The starting design is a 76-residue minibinder that lays two helices against the Act minimal PKS acyl carrier protein from Actinomycetes. All structures and outcomes described here are computed predictions, and none comes from an assay.

Target sequence: MPAQRLTIDDLRRILAEVAGEPDSIDATNGVDTELADLGYDSVAVLAAIGKIECDYGIKVDEEGLLTATTLSDVVNLVNRH

Starting design: SPAERAAAEAKAKRYRLVAENDEKKLKELEKEIEEKKAEGDEKEAKKTEAKFARYQKQFLKIREVYLKMKAEIENQ

This is the structural model for those sequences.
């Protein structure tokens, strides 16, 4: 089975699916912006991570989950498995 | 079923941990606001107050979701 790696664009699609489009228009400038500044709260992020865990067959550790605040943080967290 | 209850409790625990972390962040931001005001740095204090308001909104929302999850589990 090929290794699955989450991309920033994959995460954007998943967040849009579970919580709707972001508040910011410029997706390139959004990678280091806090998820809360894009309009994504903790509930949206938890829903997205749960879907990723299900789709990718992984389990994200709780410490990493509690410290992730940007799109990049979440991608790095998921891809470390 | 026992398996469904266990999965619901595990999900609720994850939401509880996030809520507790947000609450800790709020307390840290409160101290930071006080420190920046004491230093006379009103511009940075206002930026930190805006951040506090966003985390406060997140905390209240996740706490309400958590309480609903607990209520649903108790009604099984």
């Amino acid at each position: 089975m090929p290794a699955q790696r989450l991309t920033i664009d994959d995460l954007r699609r998943i967040l849009a699916e579970v919580a709707g489009e972001p508040d910011s228009i410029d997706a390139t400038n959004g990678v280091d912006t806090e998820l809360a500044d894009l309009g994504y709260d903790s509930v949206a992020v938890l829903a997205a991570i749960g879907k990723i865990e299900c789709d990718y067959g992984i389990k994200v550790d709780e410490e990493g989950l509690l410290t992730a605040t940007t799109l990049s943080d979440v991608v790095n967290l998921v891809n470390r498995h | 079923s026992p398996a469904e209850r266990a999965a619901a409790e595990a999900k609720a625990k994850r939401y509880r941990l996030v809520a507790e972390n947000d609450e800790k962040k709020l307390k840290e931001l409160e101290k930071e606001i006080e420190e920046k005001k004491a230093e006379g740095d009103e511009k940075e204090a206002k930026k930190t107050e805006a951040k506090f308001a966003r985390y406060q909104k997140q905390f209240l929302k996740i706490r309400e979701v958590y309480l609903k999850m607990k209520a649903e589990i108790e009604n099984q």

On the binder's first helix, Arg14, Tyr15, Val18 and Asn21 cover a hydrophobic patch formed by target Leu46, Leu65 and Leu66. Arg14 also pairs with target Glu53, and binder Asp22 hydrogen-bonds to target Ser42. On the second helix, Gln58, Lys61 and Ile62 meet the target's Asp41, Ser42 and Val43, while Lys51 and Arg54 form salt bridges to its Glu34 and Asp37.

Each trial makes one swap in the binder and is compared with the best design so far, called the baseline.

## Trial 1: Ile62Leu

What happens when Ile62Leu moves the branch of a hydrophobic side chain on the second helix?

Result: Predicted affinity is about the same, and Ile62 stays. Both residues rest against target Ser42 and Val43, suggesting that this spot accepts either shape.

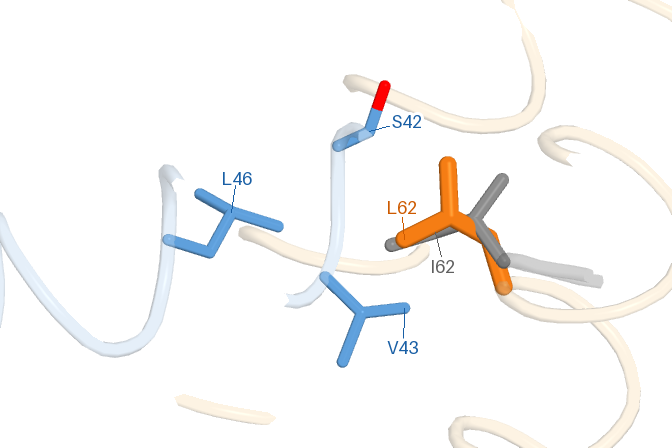
Ile62Leu beside target Ser42, Val43 and Leu46, with the old side chain in gray, the new one in orange and target residues in blue. Only one of the repeated predictions is pictured each time, with dashes for its possible hydrogen bonds; only those that persist from model to model count as bonds in the text.

## Trial 2: Leu17Met

Does the longer, more flexible side chain of Leu17Met matter on the first helix?

Result: The variant scores about level with the baseline and is not kept. Leucine only grazes target Glu62 and Leu66. Methionine lies against Glu62, and binder Arg14 gains a salt bridge to that same glutamate, but the added contacts bring no evident benefit.

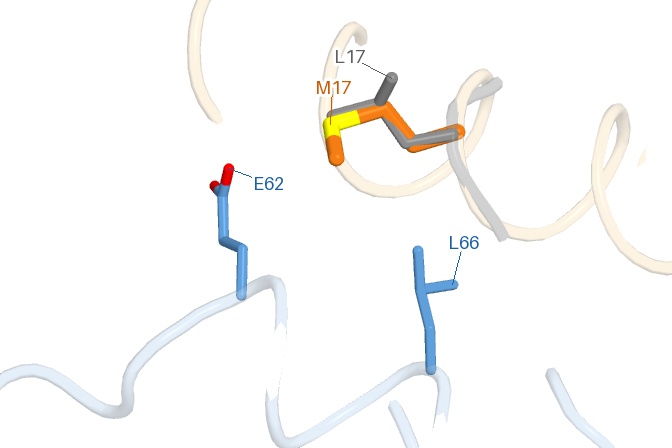
Leu17Met with target Glu62 and Leu66.

## Trial 3: Lys61Phe

How does Lys61Phe fare, trading a charge on the second helix for an aromatic ring?

Result: It is a poorer predicted binder, so Lys61 remains. Lysine lies along target Asp41 and Val43 and forms a salt bridge with the aspartate. The variant cannot be placed reliably on the target, perhaps because phenylalanine offers Asp41 no polar partner.

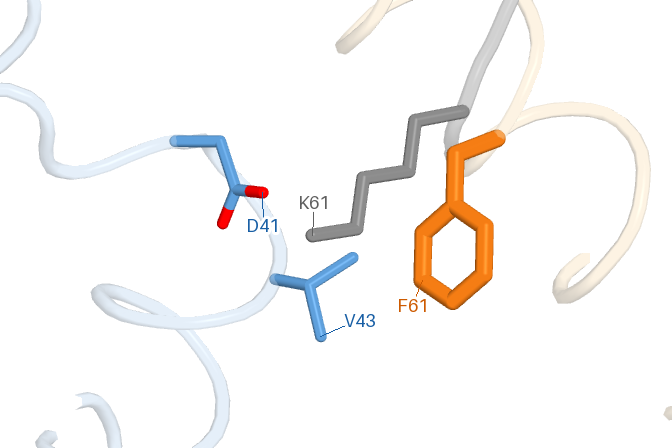
Lys61Phe with target Asp41 and Val43.

## Trial 4: Val18Ala

What follows when Val18Ala trims a side chain on the first helix?

Result: Predicted affinity decreases, and the swap is dropped. Valine touches target Leu46 and Leu66, whereas the alanine variant has no dependable bound arrangement. A lone methyl group is probably too small to cover these leucines.

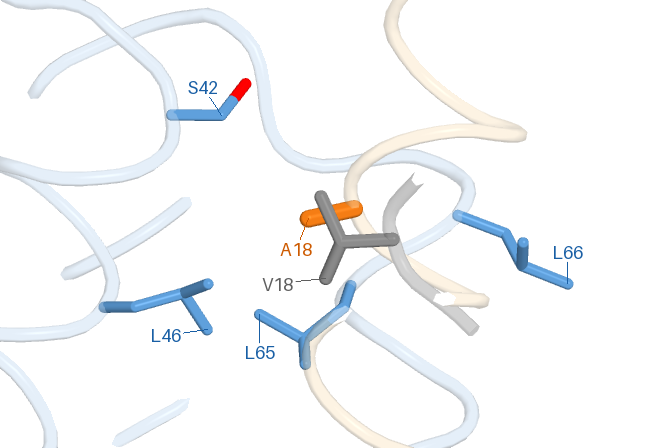
Val18Ala with target Ser42, Leu46, Leu65 and Leu66.

## Trial 5: Lys51Ser

Lys51Ser puts a short, neutral residue on the second helix. Does the prediction move?

Result: The score is essentially unchanged, and the baseline stands. The salt bridge to target Glu34 disappears, as does the one from binder Arg54 to target Asp37. Meanwhile, binder Gln58 settles against target Ser42 and hydrogen-bonds to its backbone. Either those bridges contribute little or the new contacts offset their loss.

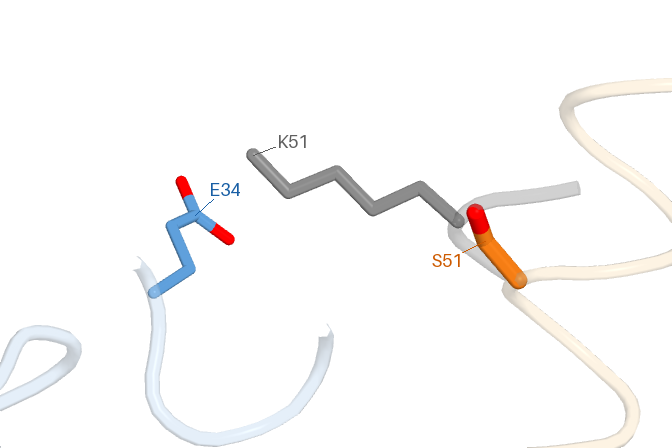
Lys51Ser with target Glu34.

## Trial 6: Arg14Ile

What does Arg14Ile do by placing a hydrophobic residue beside the target's leucine patch?

Result: The swap is predicted to weaken binding, so Arg14 stays. Arginine leans on target Leu46 and Leu65, pairs with Glu53 and hydrogen-bonds to the Val60 backbone. Isoleucine can supply none of that polar chemistry, which may be why the variant's position is uncertain.

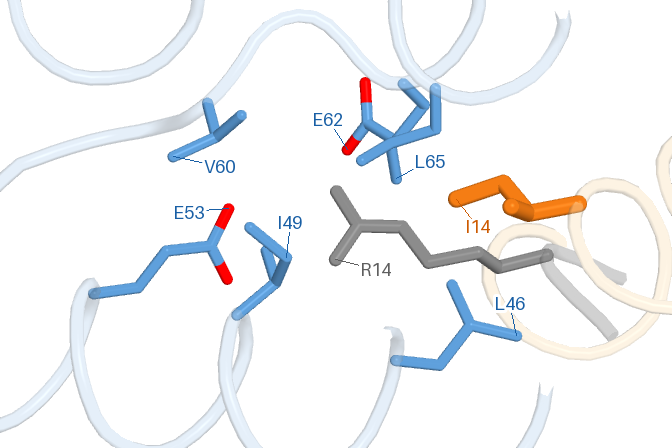
Arg14Ile with target Leu46, Ile49, Glu53, Val60, Glu62 and Leu65.

## Trial 7: Lys61His

How does a compact polar ring compare with a long charged chain in Lys61His?

Result: The variant is a better predicted binder and becomes the baseline. Histidine keeps the contact with target Val43 and replaces the salt bridge to Asp41 with a hydrogen bond. Nearby, binder Arg54 meets target Ala36, and binder Gln58 gains packing and a backbone hydrogen bond at target Ser42. The ring may let the helix seat more snugly while still satisfying Asp41, as phenylalanine could not.

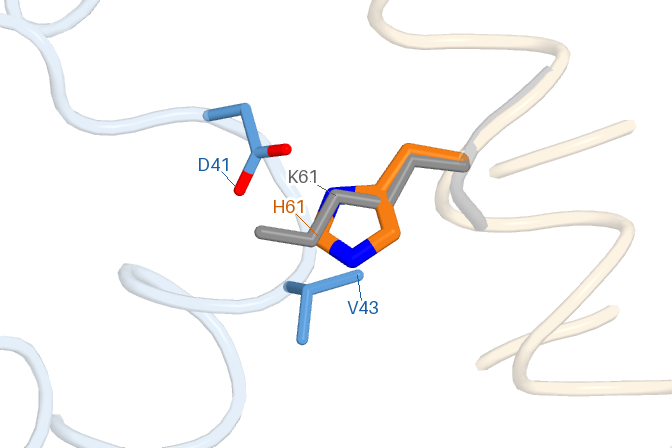
Lys61His with target Asp41 and Val43.

## Trial 8: Val18His

What comes of Val18His, which points a larger, polar side chain at the leucine patch?

Result: Predicted affinity increases, and His18 joins His61 in the baseline. Histidine retains valine's contacts with target Leu46 and Leu66, reaches Leu65 and hydrogen-bonds to Glu62. Binder Arg14 shifts too, leaving target Val60 and Leu65 to pair with Glu62, close to the like charge of target Lys59. Broader coverage of the patch, with a polar contact at its rim, plausibly explains the gain.

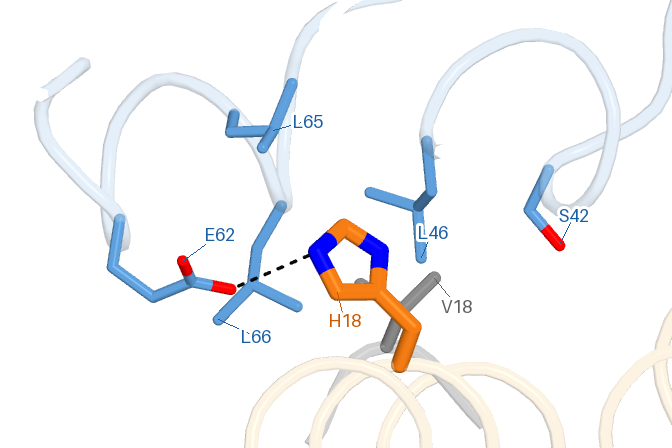
Val18His with target Ser42, Leu46, Glu62, Leu65 and Leu66.

## Trial 9: Arg54Leu

Does removing a positive charge from the second helix with Arg54Leu make a difference?

Result: Predicted binding holds about steady, and Arg54 is retained. In this baseline the arginine only brushes target Ala36, and leucine makes no lasting contact, so little seems to be at stake.

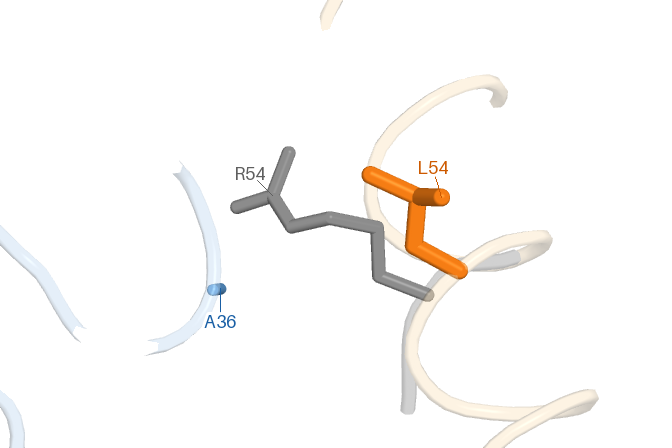
Arg54Leu with target Ala36.

## Trial 10: His18Ala

What happens when His18Ala reduces the ring on the first helix to a methyl group?

Result: The variant scores far below the baseline and is discarded. Histidine's contacts with the target's leucine patch and Glu62 are gone, and the binder sits differently, with Ala18 against target Val43. As with Val18Ala, a small residue seems unable to anchor this helix.

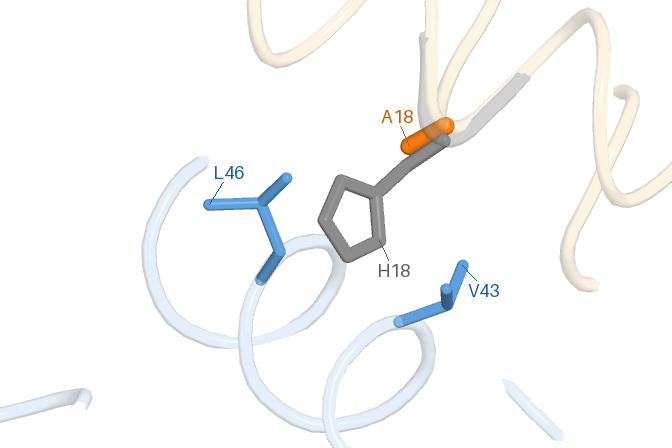
His18Ala with target Val43 and Leu46, the old binder overlaid on the new pose.

## Trial 11: His18Asn

His18Asn keeps a hydrogen-bonding group but no ring. How does it compare?

Result: It is a much poorer predicted binder, and His18 stays. No trustworthy complex emerges. Asparagine could in principle bond to target Glu62, so the loss suggests that covering Leu46, Leu65 and Leu66 matters more, which also fits valine's advantage over alanine.

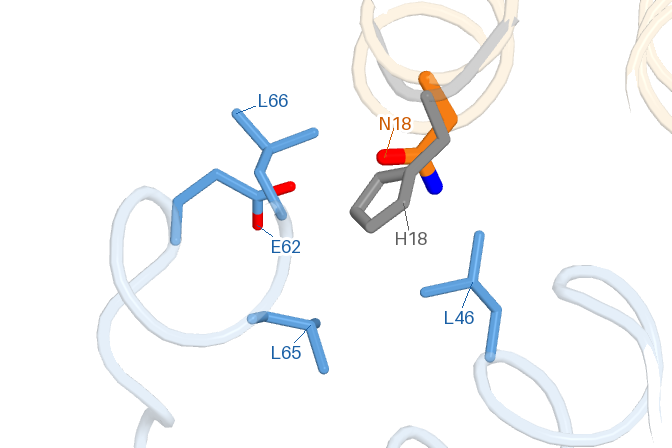
His18Asn overlaid on the baseline's pose, with target Leu46, Glu62, Leu65 and Leu66.

## Trial 12: Gln58Leu

What is the effect of Gln58Leu, which exchanges an amide on the second helix for a hydrocarbon of similar size?

Result: Predicted affinity decreases sharply, so Gln58 is kept. Glutamine fits against target Asp41 and Ser42 and hydrogen-bonds to the Ser42 backbone. The variant finds no clear seat, possibly because leucine would cover polar groups without bonding to them.

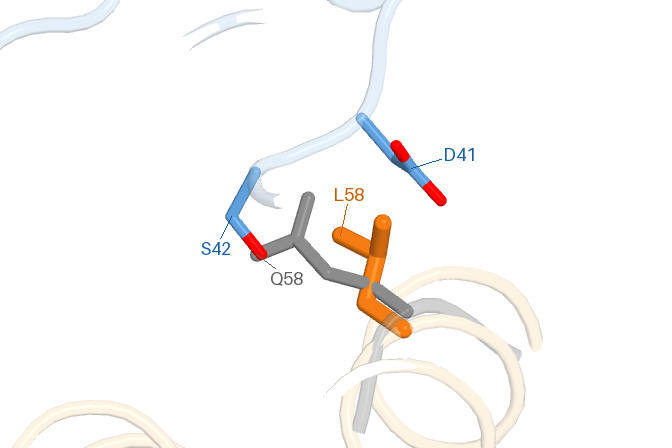
Gln58Leu overlaid on the baseline's pose, with target Asp41 and Ser42.

## Trial 13: His61Ile

How does His61Ile fare, setting a branched hydrophobic residue next to target Val43?

Result: It is far inferior by the score and is not carried forward. Histidine both touches Val43 and bonds to target Asp41, while the variant's placement is unresolved. Together with Lys61Phe, this suggests that Asp41 needs a polar partner here.

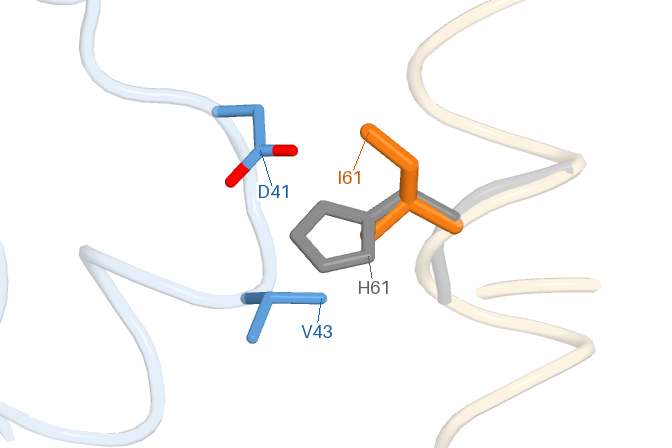
His61Ile overlaid on the baseline's pose, with target Asp41 and Val43.

## Trial 14: Met69Lys

Met69Lys adds a positive charge late in the second helix. What does that do against this acidic target?

Result: The swap is predicted to weaken binding, and Met69 remains. Neither residue holds a contact with the target. The only other change is that binder Arg14 no longer sits near target Lys59, so the contacts do not explain the outcome.

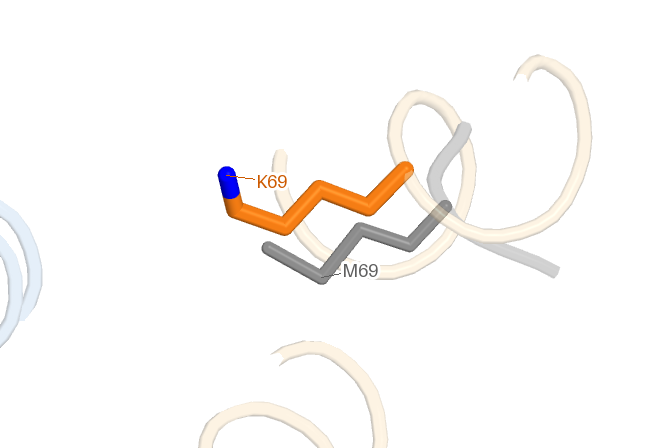
Met69Lys, with no target residue near enough to be drawn.

## Trial 15: Arg14Trp

What does a broad aromatic side chain do on the first helix in Arg14Trp?

Result: The variant scores far below the baseline, which keeps Arg14. Arginine now rests on target Leu46 and bridges to Glu53 and Glu62. Tryptophan yields no convincing complex, suggesting that bulk cannot stand in for the charge.

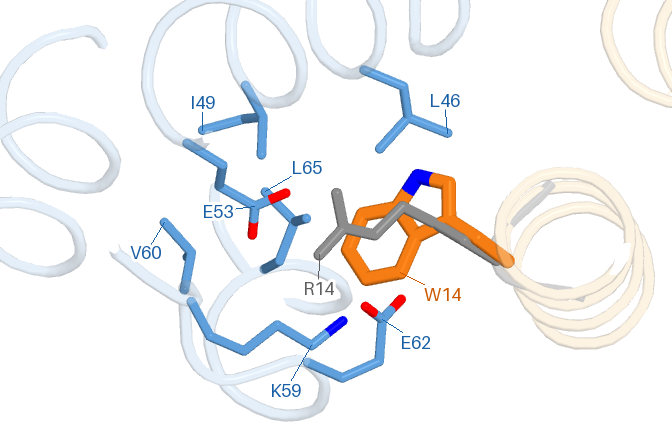
Arg14Trp overlaid on the baseline's pose, with target residues including Leu46, Glu53, Lys59 and Glu62.

## Trial 16: Arg14Ala

And if Arg14Ala makes the same position small?

Result: This is a far poorer predicted binder, and it too is set aside. Alanine would avoid the like charge of target Lys59, but it cannot pair with Glu53 or Glu62, and the binding arrangement is left in doubt. Isoleucine, tryptophan and alanine differ widely in size, so the missing charged group is the likely common cause.

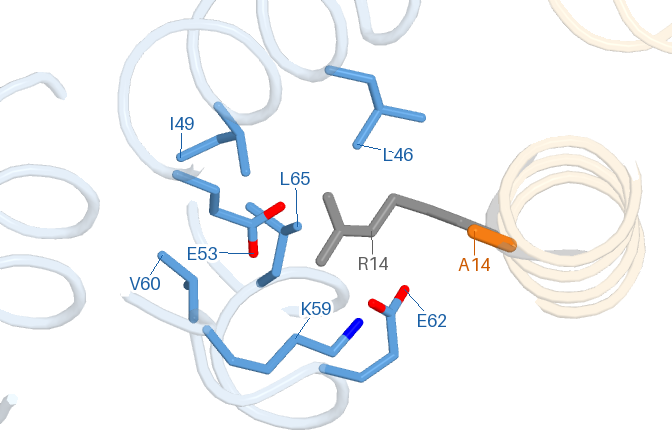
Arg14Ala overlaid on the baseline's pose, with target residues including Leu46, Glu53, Lys59 and Glu62.

## Trial 17: Tyr55Arg

What happens when Tyr55Arg replaces an aromatic ring on the second helix with a long, positive side chain?

Result: Predicted affinity increases greatly, and the variant becomes the baseline. Tyrosine has no stable contact with the target, whereas arginine forms salt bridges with target Glu34 and Asp37 and lies against Ala36. Binder Gln58 also comes to rest on Ala36 and hydrogen-bonds to its backbone. Position 55 appears well placed to bring a charge to this acidic patch.

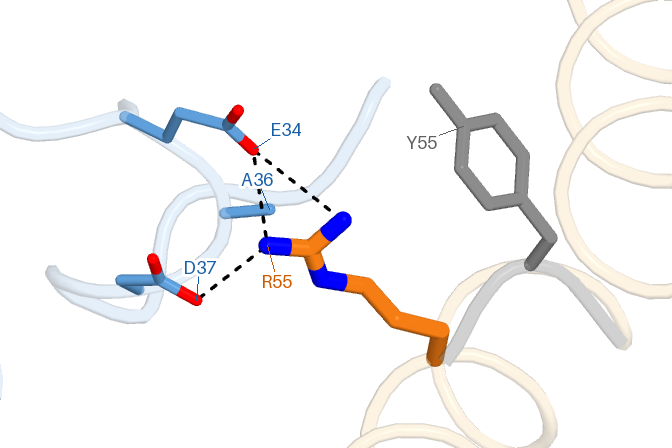
Tyr55Arg with target Glu34, Ala36 and Asp37.

## The final design

The best design carries Val18His/Tyr55Arg/Lys61His and is far superior to the starting design by the score, with a confidently predicted interface.

Final sequence: SPAERAAAEAKAKRYRLHAENDEKKLKELEKEIEEKKAEGDEKEAKKTEAKFARRQKQFLHIREVYLKMKAEIENQ

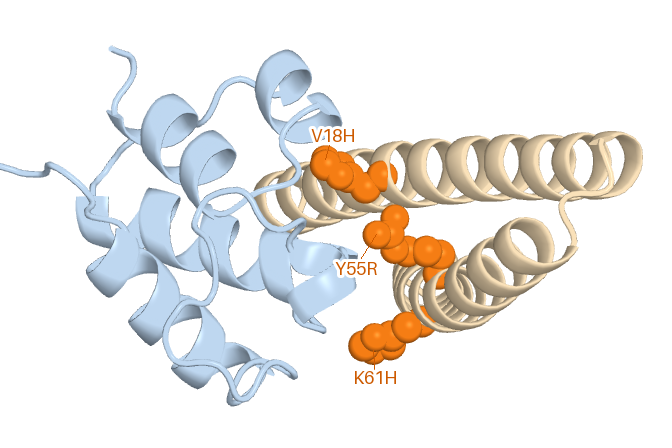
The whole final complex, with the target in pale blue, the binder in pale orange and the side chains that differ from the start as orange spheres.

## What this target wants

On the binder's first helix, the predictions favor arginine at position 14, where it touches target Leu46 and pairs with Glu53 and Glu62. Position 18 calls for enough bulk to cover target Leu46, Leu65 and Leu66. Histidine does best of the residues tried, although its hydrogen bond to Glu62 is absent from the final model. Binder Tyr15 adds packing against Leu46, while Asn21 and Asp22 hydrogen-bond to the target's Leu66 backbone and Ser42, respectively.

On the second helix, they favor arginine at 55 for target Glu34 and Asp37, glutamine at 58 to bond with the target backbone, and histidine at 61 to serve both Asp41 and Val43. Binder Ile62 and Val65 complete the hydrophobic contact with Val43, and leucine does about as well at 62. The swaps tried at 17, 51 and 54 make little difference.

The predictions argue against removing the charge at 14, placing alanine or asparagine at 18, putting purely hydrophobic residues at 58 or 61 and, for unclear reasons, lysine at 69. Overall, they favor side chains that cover the target's hydrophobic surface while also giving its neighboring acids and backbone groups a polar partner.